# Editing a nanobody against a DUF3888 protein

The target is a DUF3888 domain-containing protein from Bacillales, and the sequence here may be just one domain of it. The binding site combines a helix, several strands and the loops beside them.

Target sequence: MKKIIIFVLTTLLFSQPVHATESKTECDLMKRAFIEAMLDKIGNAVRINGTNRLWYRGVEEILDVSRPDPRKLTHFNVTIRVQTFAGPHNPPYALETMTIKLPEGEVINYNIKWLKP

The starting binder, a 126-residue nanobody: QVQLVESGGGLVQAGGSLRLSCAASGNISSNAYVGWYRQTPGSQRELVATIAGFSSASAGNTNYVDSVKGRFTISGDNAKNTVYLQMSSLKPEDTAVYYCNLLNFYLGRGYVESYWGQGTQVTVSS

The two are predicted to dock like this:
Amino acid sequence: MKKIIIFVLTTLLFSQPVHATESKTECDLMKRAFIEAMLDKIGNAVRINGTNRLWYRGVEEILDVSRPDPRKLTHFNVTIRVQTFAGPHNPPYALETMTIKLPEGEVINYNIKWLKP
Amino acid sequence: QVQLVESGGGLVQAGGSLRLSCAASGNISSNAYVGWYRQTPGSQRELVATIAGFSSASAGNTNYVDSVKGRFTISGDNAKNTVYLQMSSLKPEDTAVYYCNLLNFYLGRGYVESYWGQGTQVTVSS
């Protein structure tokens, strides 16, 4: 009885601060790695469903990740946003937001928001 | 994957000169765009000068903002993977942190990579 209580308290005191810091850093790396694996799907979406303009690699944003059917553990909707441009550091810029079904790769939603110069 | 290191900043009296360097960790492609930008506290980063298309065979194409034309010169040394900003007739208004930017274009993949250095301080005293 007393040994179990002491073990639980010791575990709680030592684990929490390290977990929070490591989780944040690992999450950022996983997001970057995921985007790198998705570059061809992103490029095809911009070309086929979007403006067919160049976009900046390295500043893509993951806006949402969801399971549209909670019974399907391997199927996801991922919403990604990129910034496109007309020429090198040259407006007009646009934010192009795509929703991609995984693992199939189908683009199921696409939105273009033009940015004011 | 490209790292940029700016150097050559410092304190100088008005009317003086400085030469900034931007050293790249690898070859600068003749298709790359390299620019110098500057920023003062509370303001957005602003373009100063650009160079593209420089190589051992070409000095490249340069452009300048009006406020620095005739005073600043951008140039490249392909063998050293370095871009320079020669600043002359410096004014107190030129006081800023100066940043180097490199754009690599991947037209077949549809994206551009943008790299920034950490910046070098230029301070022009009156």

Numbering runs sequentially along each chain, without an antibody numbering scheme. All structures and binding outcomes here are computed, and none is measured.

At the start, the binder's CDR3 pairs backbone to backbone with target W55 and R57. Its side chains reach target L54, Y56 and F85 on the strands, and L39 and D40 on the helix. Binder Y33, Y37, N101 and L103 gather around the target loop carrying P88 and H89. Each round edits the running best and is compared with it.

## CDR3 against the target's strands

Round 1 is V112E. Binder V112 rests against target L54, Y56 and F85, and its backbone hydrogen-bonds to W55 and R57. Predicted affinity is far lower, and the model cannot place the variant with confidence. Valine suits a strand and a nonpolar patch, whereas glutamate would probably have to bury its charge there.

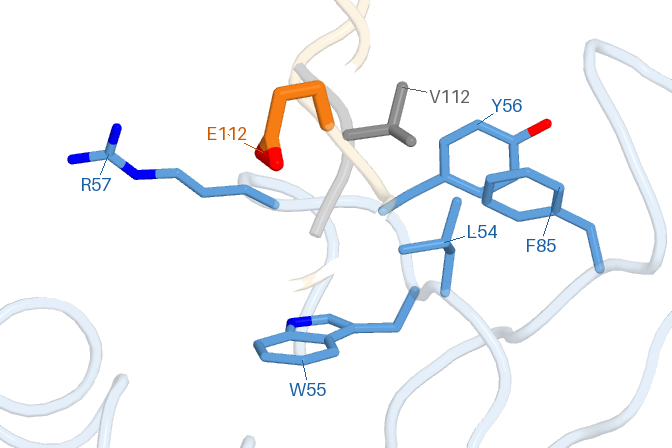
V112E beside target L54, W55, Y56, R57 and F85, with the old side chain gray, the new one orange and target residues blue. These views use one predicted model apiece and draw its polar contacts as dashes; the description keeps to bonds found in a majority of the models.

Round 2 combines L103E+G110S in CDR3. L103 lies against target P88 and H89, while G110 makes a backbone hydrogen bond with target W55. The pair is predicted to boost binding and becomes the running best.

The pose shifts. E103 hydrogen-bonds to target Y56 and the H89 backbone, and lies against both residues. S110 keeps the backbone pairing and adds a hydrogen bond to W55. Binder Y33, L47 and T50 pick up contacts with H89, while N101 loses its hydrogen bond there and L107 leaves target L54. The new polar contacts plausibly help, but this round cannot divide the credit.

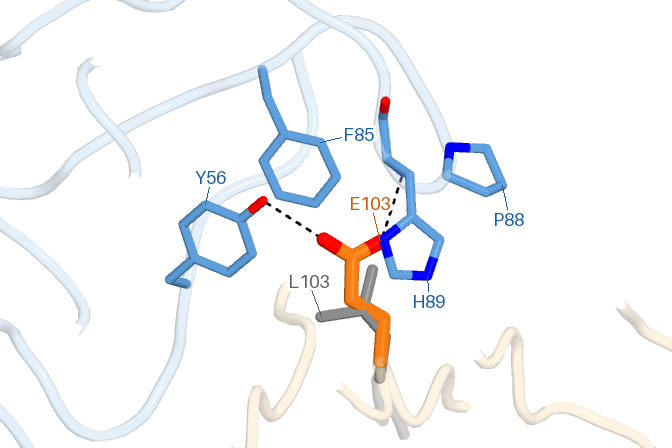
L103E with target Y56, F85, P88 and H89.

## CDR1

Round 3 tries S29N, at a binder residue with no lasting target contact. Predicted affinity is essentially unchanged, so S29 stays. Asparagine also stays clear of the target, and swapping small polar residues here seems to matter little.

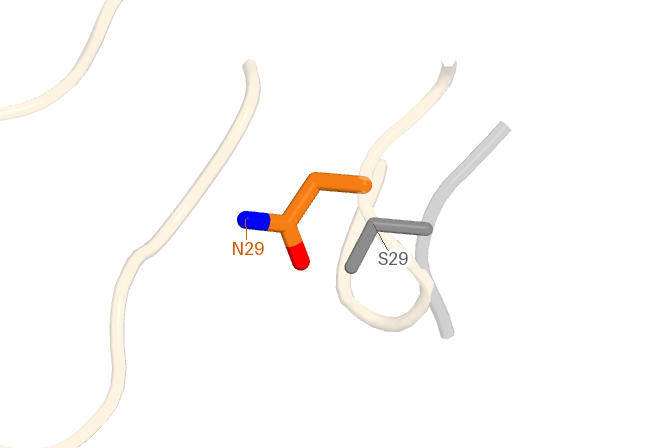
S29N, with no target residue near enough to draw.

Round 4 makes N31I, at another position without a stable target contact. The variant is expected to be a stronger binder and takes over as the running best. I31 makes no stable contact either, and binder L47 loses its contact with target H89. The contacts don't explain the gain, though an effect on CDR1's shape is possible.

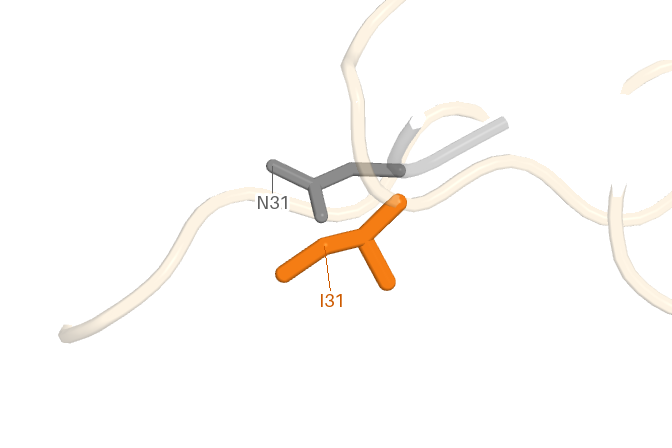
N31I, with no target residue in range of the drawing.

Round 5 is G35D. In the running best, binder G35 has a backbone hydrogen bond to target H89. This edit is predicted to diminish binding severely, and no reliable pose emerges. Glycine probably leaves room for the histidine, and aspartate would put both bulk and charge into that space.

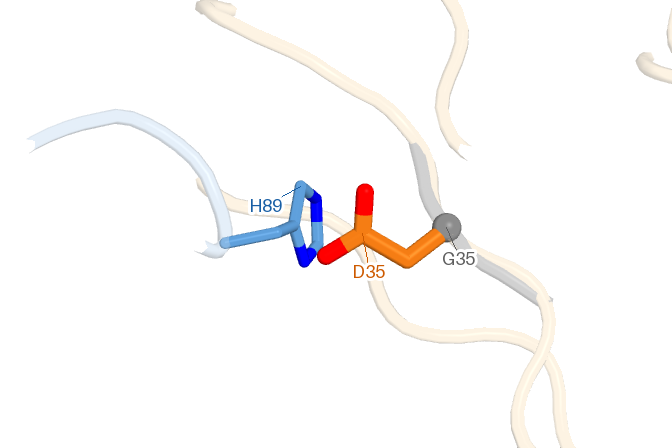
G35D next to target H89.

## Along CDR3

Round 6 pairs E103L+E113Y. Binder E103 hydrogen-bonds to target Y56 and the H89 backbone, while E113 lies along target R57 and forms a salt bridge with it. The variant ranks far lower.

L103 returns to P88 and H89 without the hydrogen bonds, and Y113 touches R57 without the salt bridge. Binder V112 also loses contact with Y56. Removing both carboxylates likely strips away useful polar interactions, although either edit could account for most of the drop.

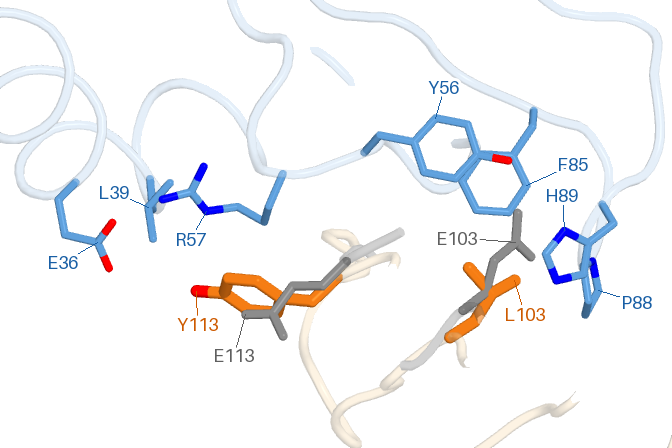
E103L+E113Y among target residues including Y56, R57, P88 and H89.

Round 7 applies I31N+S110G, restoring the starting residues at both positions. Binder I31 has no stable target contact, and S110 holds target W55 by backbone pairing and a further hydrogen bond. The result is predicted to bind much worse, with no dependable pose.

This sequence differs from the round 2 design, which does have a modelled interface, only at position 110. That suggests serine matters when E103 is present, perhaps through its extra bond or by being less flexible than glycine.

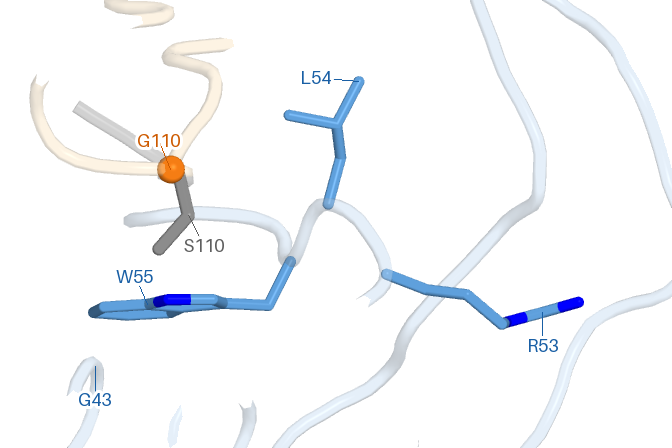
S110G near target G43, R53, L54 and W55.

Round 8 is F105T+S114K. Binder F105 now sits against target L54, F85 and P88, and S114 touches target Y56. Predicted affinity falls sharply, and the binder's placement becomes uncertain. Threonine may be too small to cover the nonpolar patch, and lysine may fit poorly near Y56 and the positive R57. The round cannot separate these effects.

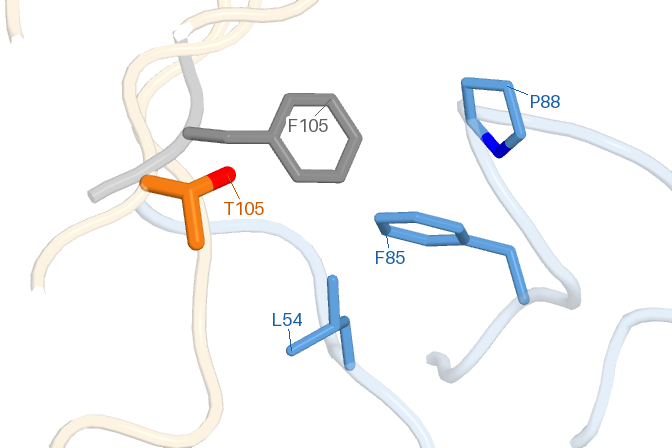
F105T with target L54, F85 and P88.

Round 9 brings R109G+Y111L. Binder R109 forms a salt bridge with target D40, and Y111 nestles against target L39, W55 and R57. This is expected to be a much weaker binder, and the model finds no convincing pose. Leucine lacks tyrosine's broad aromatic face, while glycine removes a charge and may loosen the loop. Any of these could contribute.

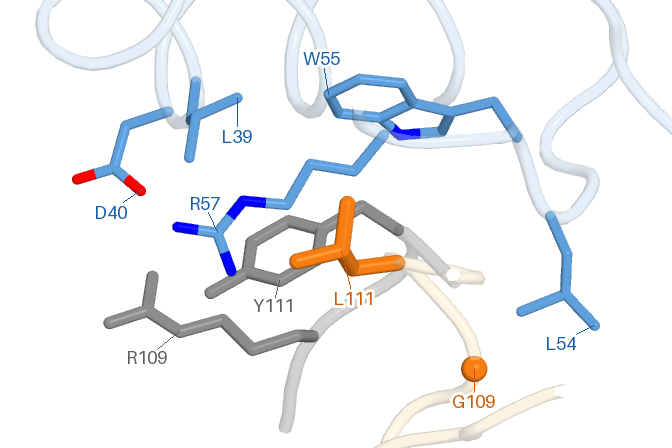
R109G+Y111L with target L39, D40, L54, W55 and R57.

Round 10 makes R109H alone, again changing the partner of target D40. It ranks about level with the running best, which is kept. H109 has no persistent target contact, so the salt bridge appears dispensable. The loss in round 9 therefore more likely comes from Y111L, from glycine's flexibility, or from both.

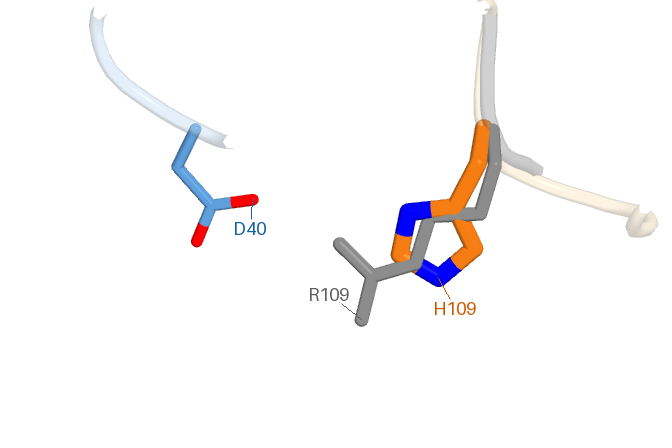
R109H and target D40.

## Around target P88 and H89

Round 11 is Y33H in CDR1. Binder Y33 leans on target P88 and has a backbone hydrogen bond to H89. Predicted binding hardly moves, and the edit is not carried forward. H33 keeps both interactions, suggesting that a smaller ring can do the same job.

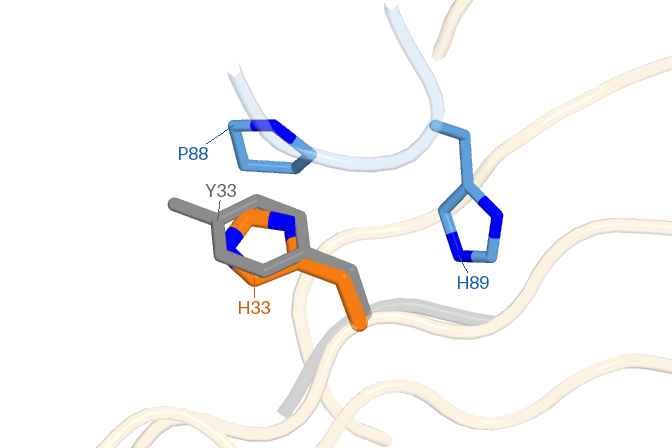
Y33H beside target P88 and H89.

Round 12 joins F105P+S110R. Binder F105 covers target L54, F85 and P88, and S110 hydrogen-bonds to W55. The pair is predicted to diminish binding greatly, leaving no trustworthy pose. Proline removes the aromatic ring and constrains the backbone, and arginine may be too large for serine's place. Neither can be blamed individually.

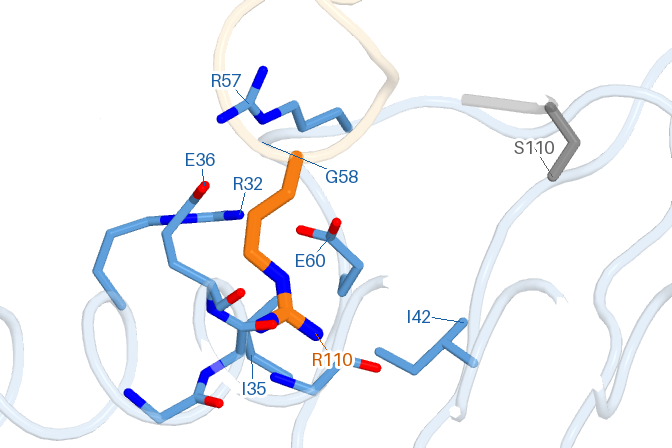
S110R with target residues including R32, F34, I35, E36 and R57.

Round 13 tests V34T in CDR1, where the binder's valine only grazes target H89. The variant is predicted to bind far worse. T34 grazes H89 in the same way, and binder N101 even regains a hydrogen bond to it, so the contacts don't account for the loss. This position usually points into a nanobody's core, where a polar hydroxyl might unsettle the support for neighbouring Y33 and G35.

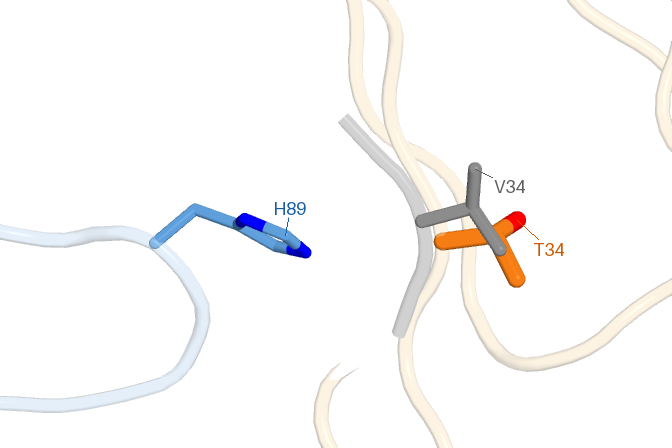
V34T near target H89.

## CDR3 beside target L54 to R57

Round 14 shortens a side chain with E113D. Binder E113 lies along target R57 and forms a salt bridge with it. Predicted affinity is higher, and this becomes the running best. D113 keeps the salt bridge but gives up the packing contact. The shorter acid may hold its charge in place with less flexibility to lose on binding.

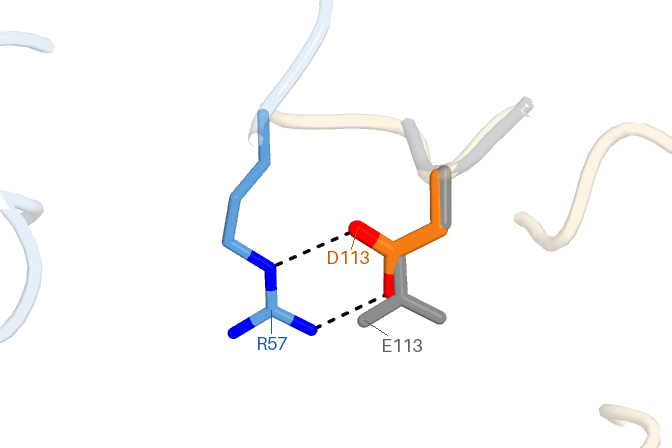
E113D with target R57.

Round 15 is S114L, at the binder serine touching target Y56. The variant ranks lower and is set aside. L114 still touches Y56, which binder E103 now packs against as well. At target H89, binder G35 loses its backbone hydrogen bond and N101 trades packing for a hydrogen bond. The larger side chain may be nudging the binder out of its fit around H89.

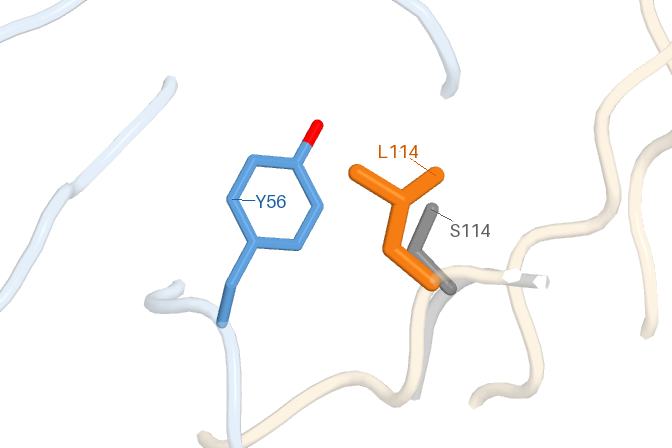
S114L against target Y56.

Round 16 tries S110T, at the binder serine hydrogen-bonded to target W55. The variant is expected to bind about as well, and serine is retained. T110 preserves the backbone pairing and the additional hydrogen bond, while binder D113 gains packing against target R57. Either small hydroxyl side chain seems to serve here.

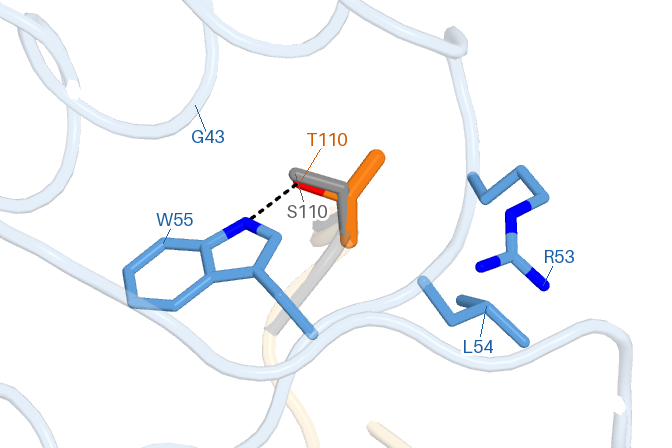
S110T with target G43, R53, L54 and W55.

Round 17 makes F105S, replacing the binder ring that lies on target L54, F85 and P88. Predicted affinity is much lower. S105 has no lasting target contact, and binder G35 loses its backbone hydrogen bond to H89. This single edit supports the inference that the patch needs a large nonpolar side chain. It also fits rounds 8 and 12, without clearing the other edits made there.

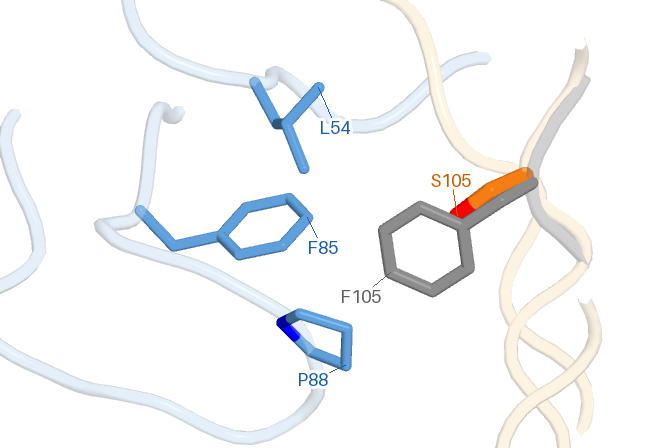
F105S facing target L54, F85 and P88.

## What this target wants from a binder

The overall best is the round 14 design, carrying N31I+L103E+G110S+E113D. It is predicted to bind far better than the start, and its modelled interface is confident.

Its sequence: QVQLVESGGGLVQAGGSLRLSCAASGNISSIAYVGWYRQTPGSQRELVATIAGFSSASAGNTNYVDSVKGRFTISGDNAKNTVYLQMSSLKPEDTAVYYCNLENFYLGRSYVDSYWGQGTQVTVSS

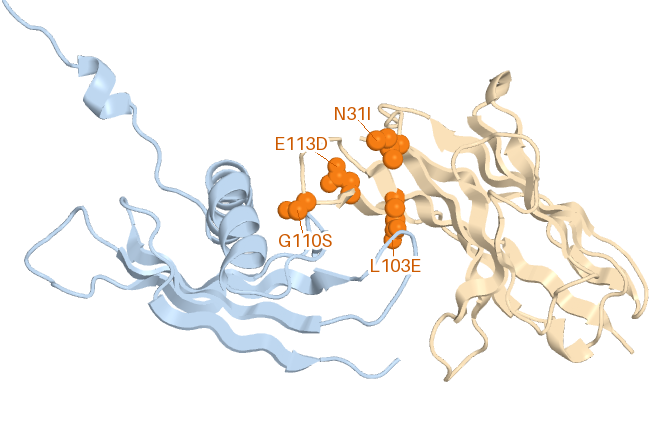
The whole final complex, with the target pale blue, the binder pale orange and side chains that differ from the start as orange spheres.

The predictions favor a CDR3 that pairs with the backbone of target W55 and R57 and covers the nonpolar surface alongside. That means a large hydrophobic residue such as F105 over target L54, F85 and P88, and a compact one such as V112 against L54, Y56 and F85. Binder Y111, on target L39, W55 and R57, is worth keeping, although it is never edited alone.

Around that core, the predictions favor serine or threonine at binder 110 for target W55, and aspartate over glutamate at 113 for R57. Glutamate at 103, linking target Y56 and H89, belongs to the favored design, with evidence only from paired edits. Near target P88 and H89, tyrosine and histidine do equally well at binder 33, and G35 and V34 are best left alone. Isoleucine is preferred to asparagine at binder 31, for reasons the contacts do not reveal.

The edits predicted to cost binding are an acid at binder 112 or 35, a small polar residue at 105, threonine at 34 and, less severely, the bulkier leucine at 114. Binder 29 and 109 look more forgiving, and the salt bridge to target D40 appears optional.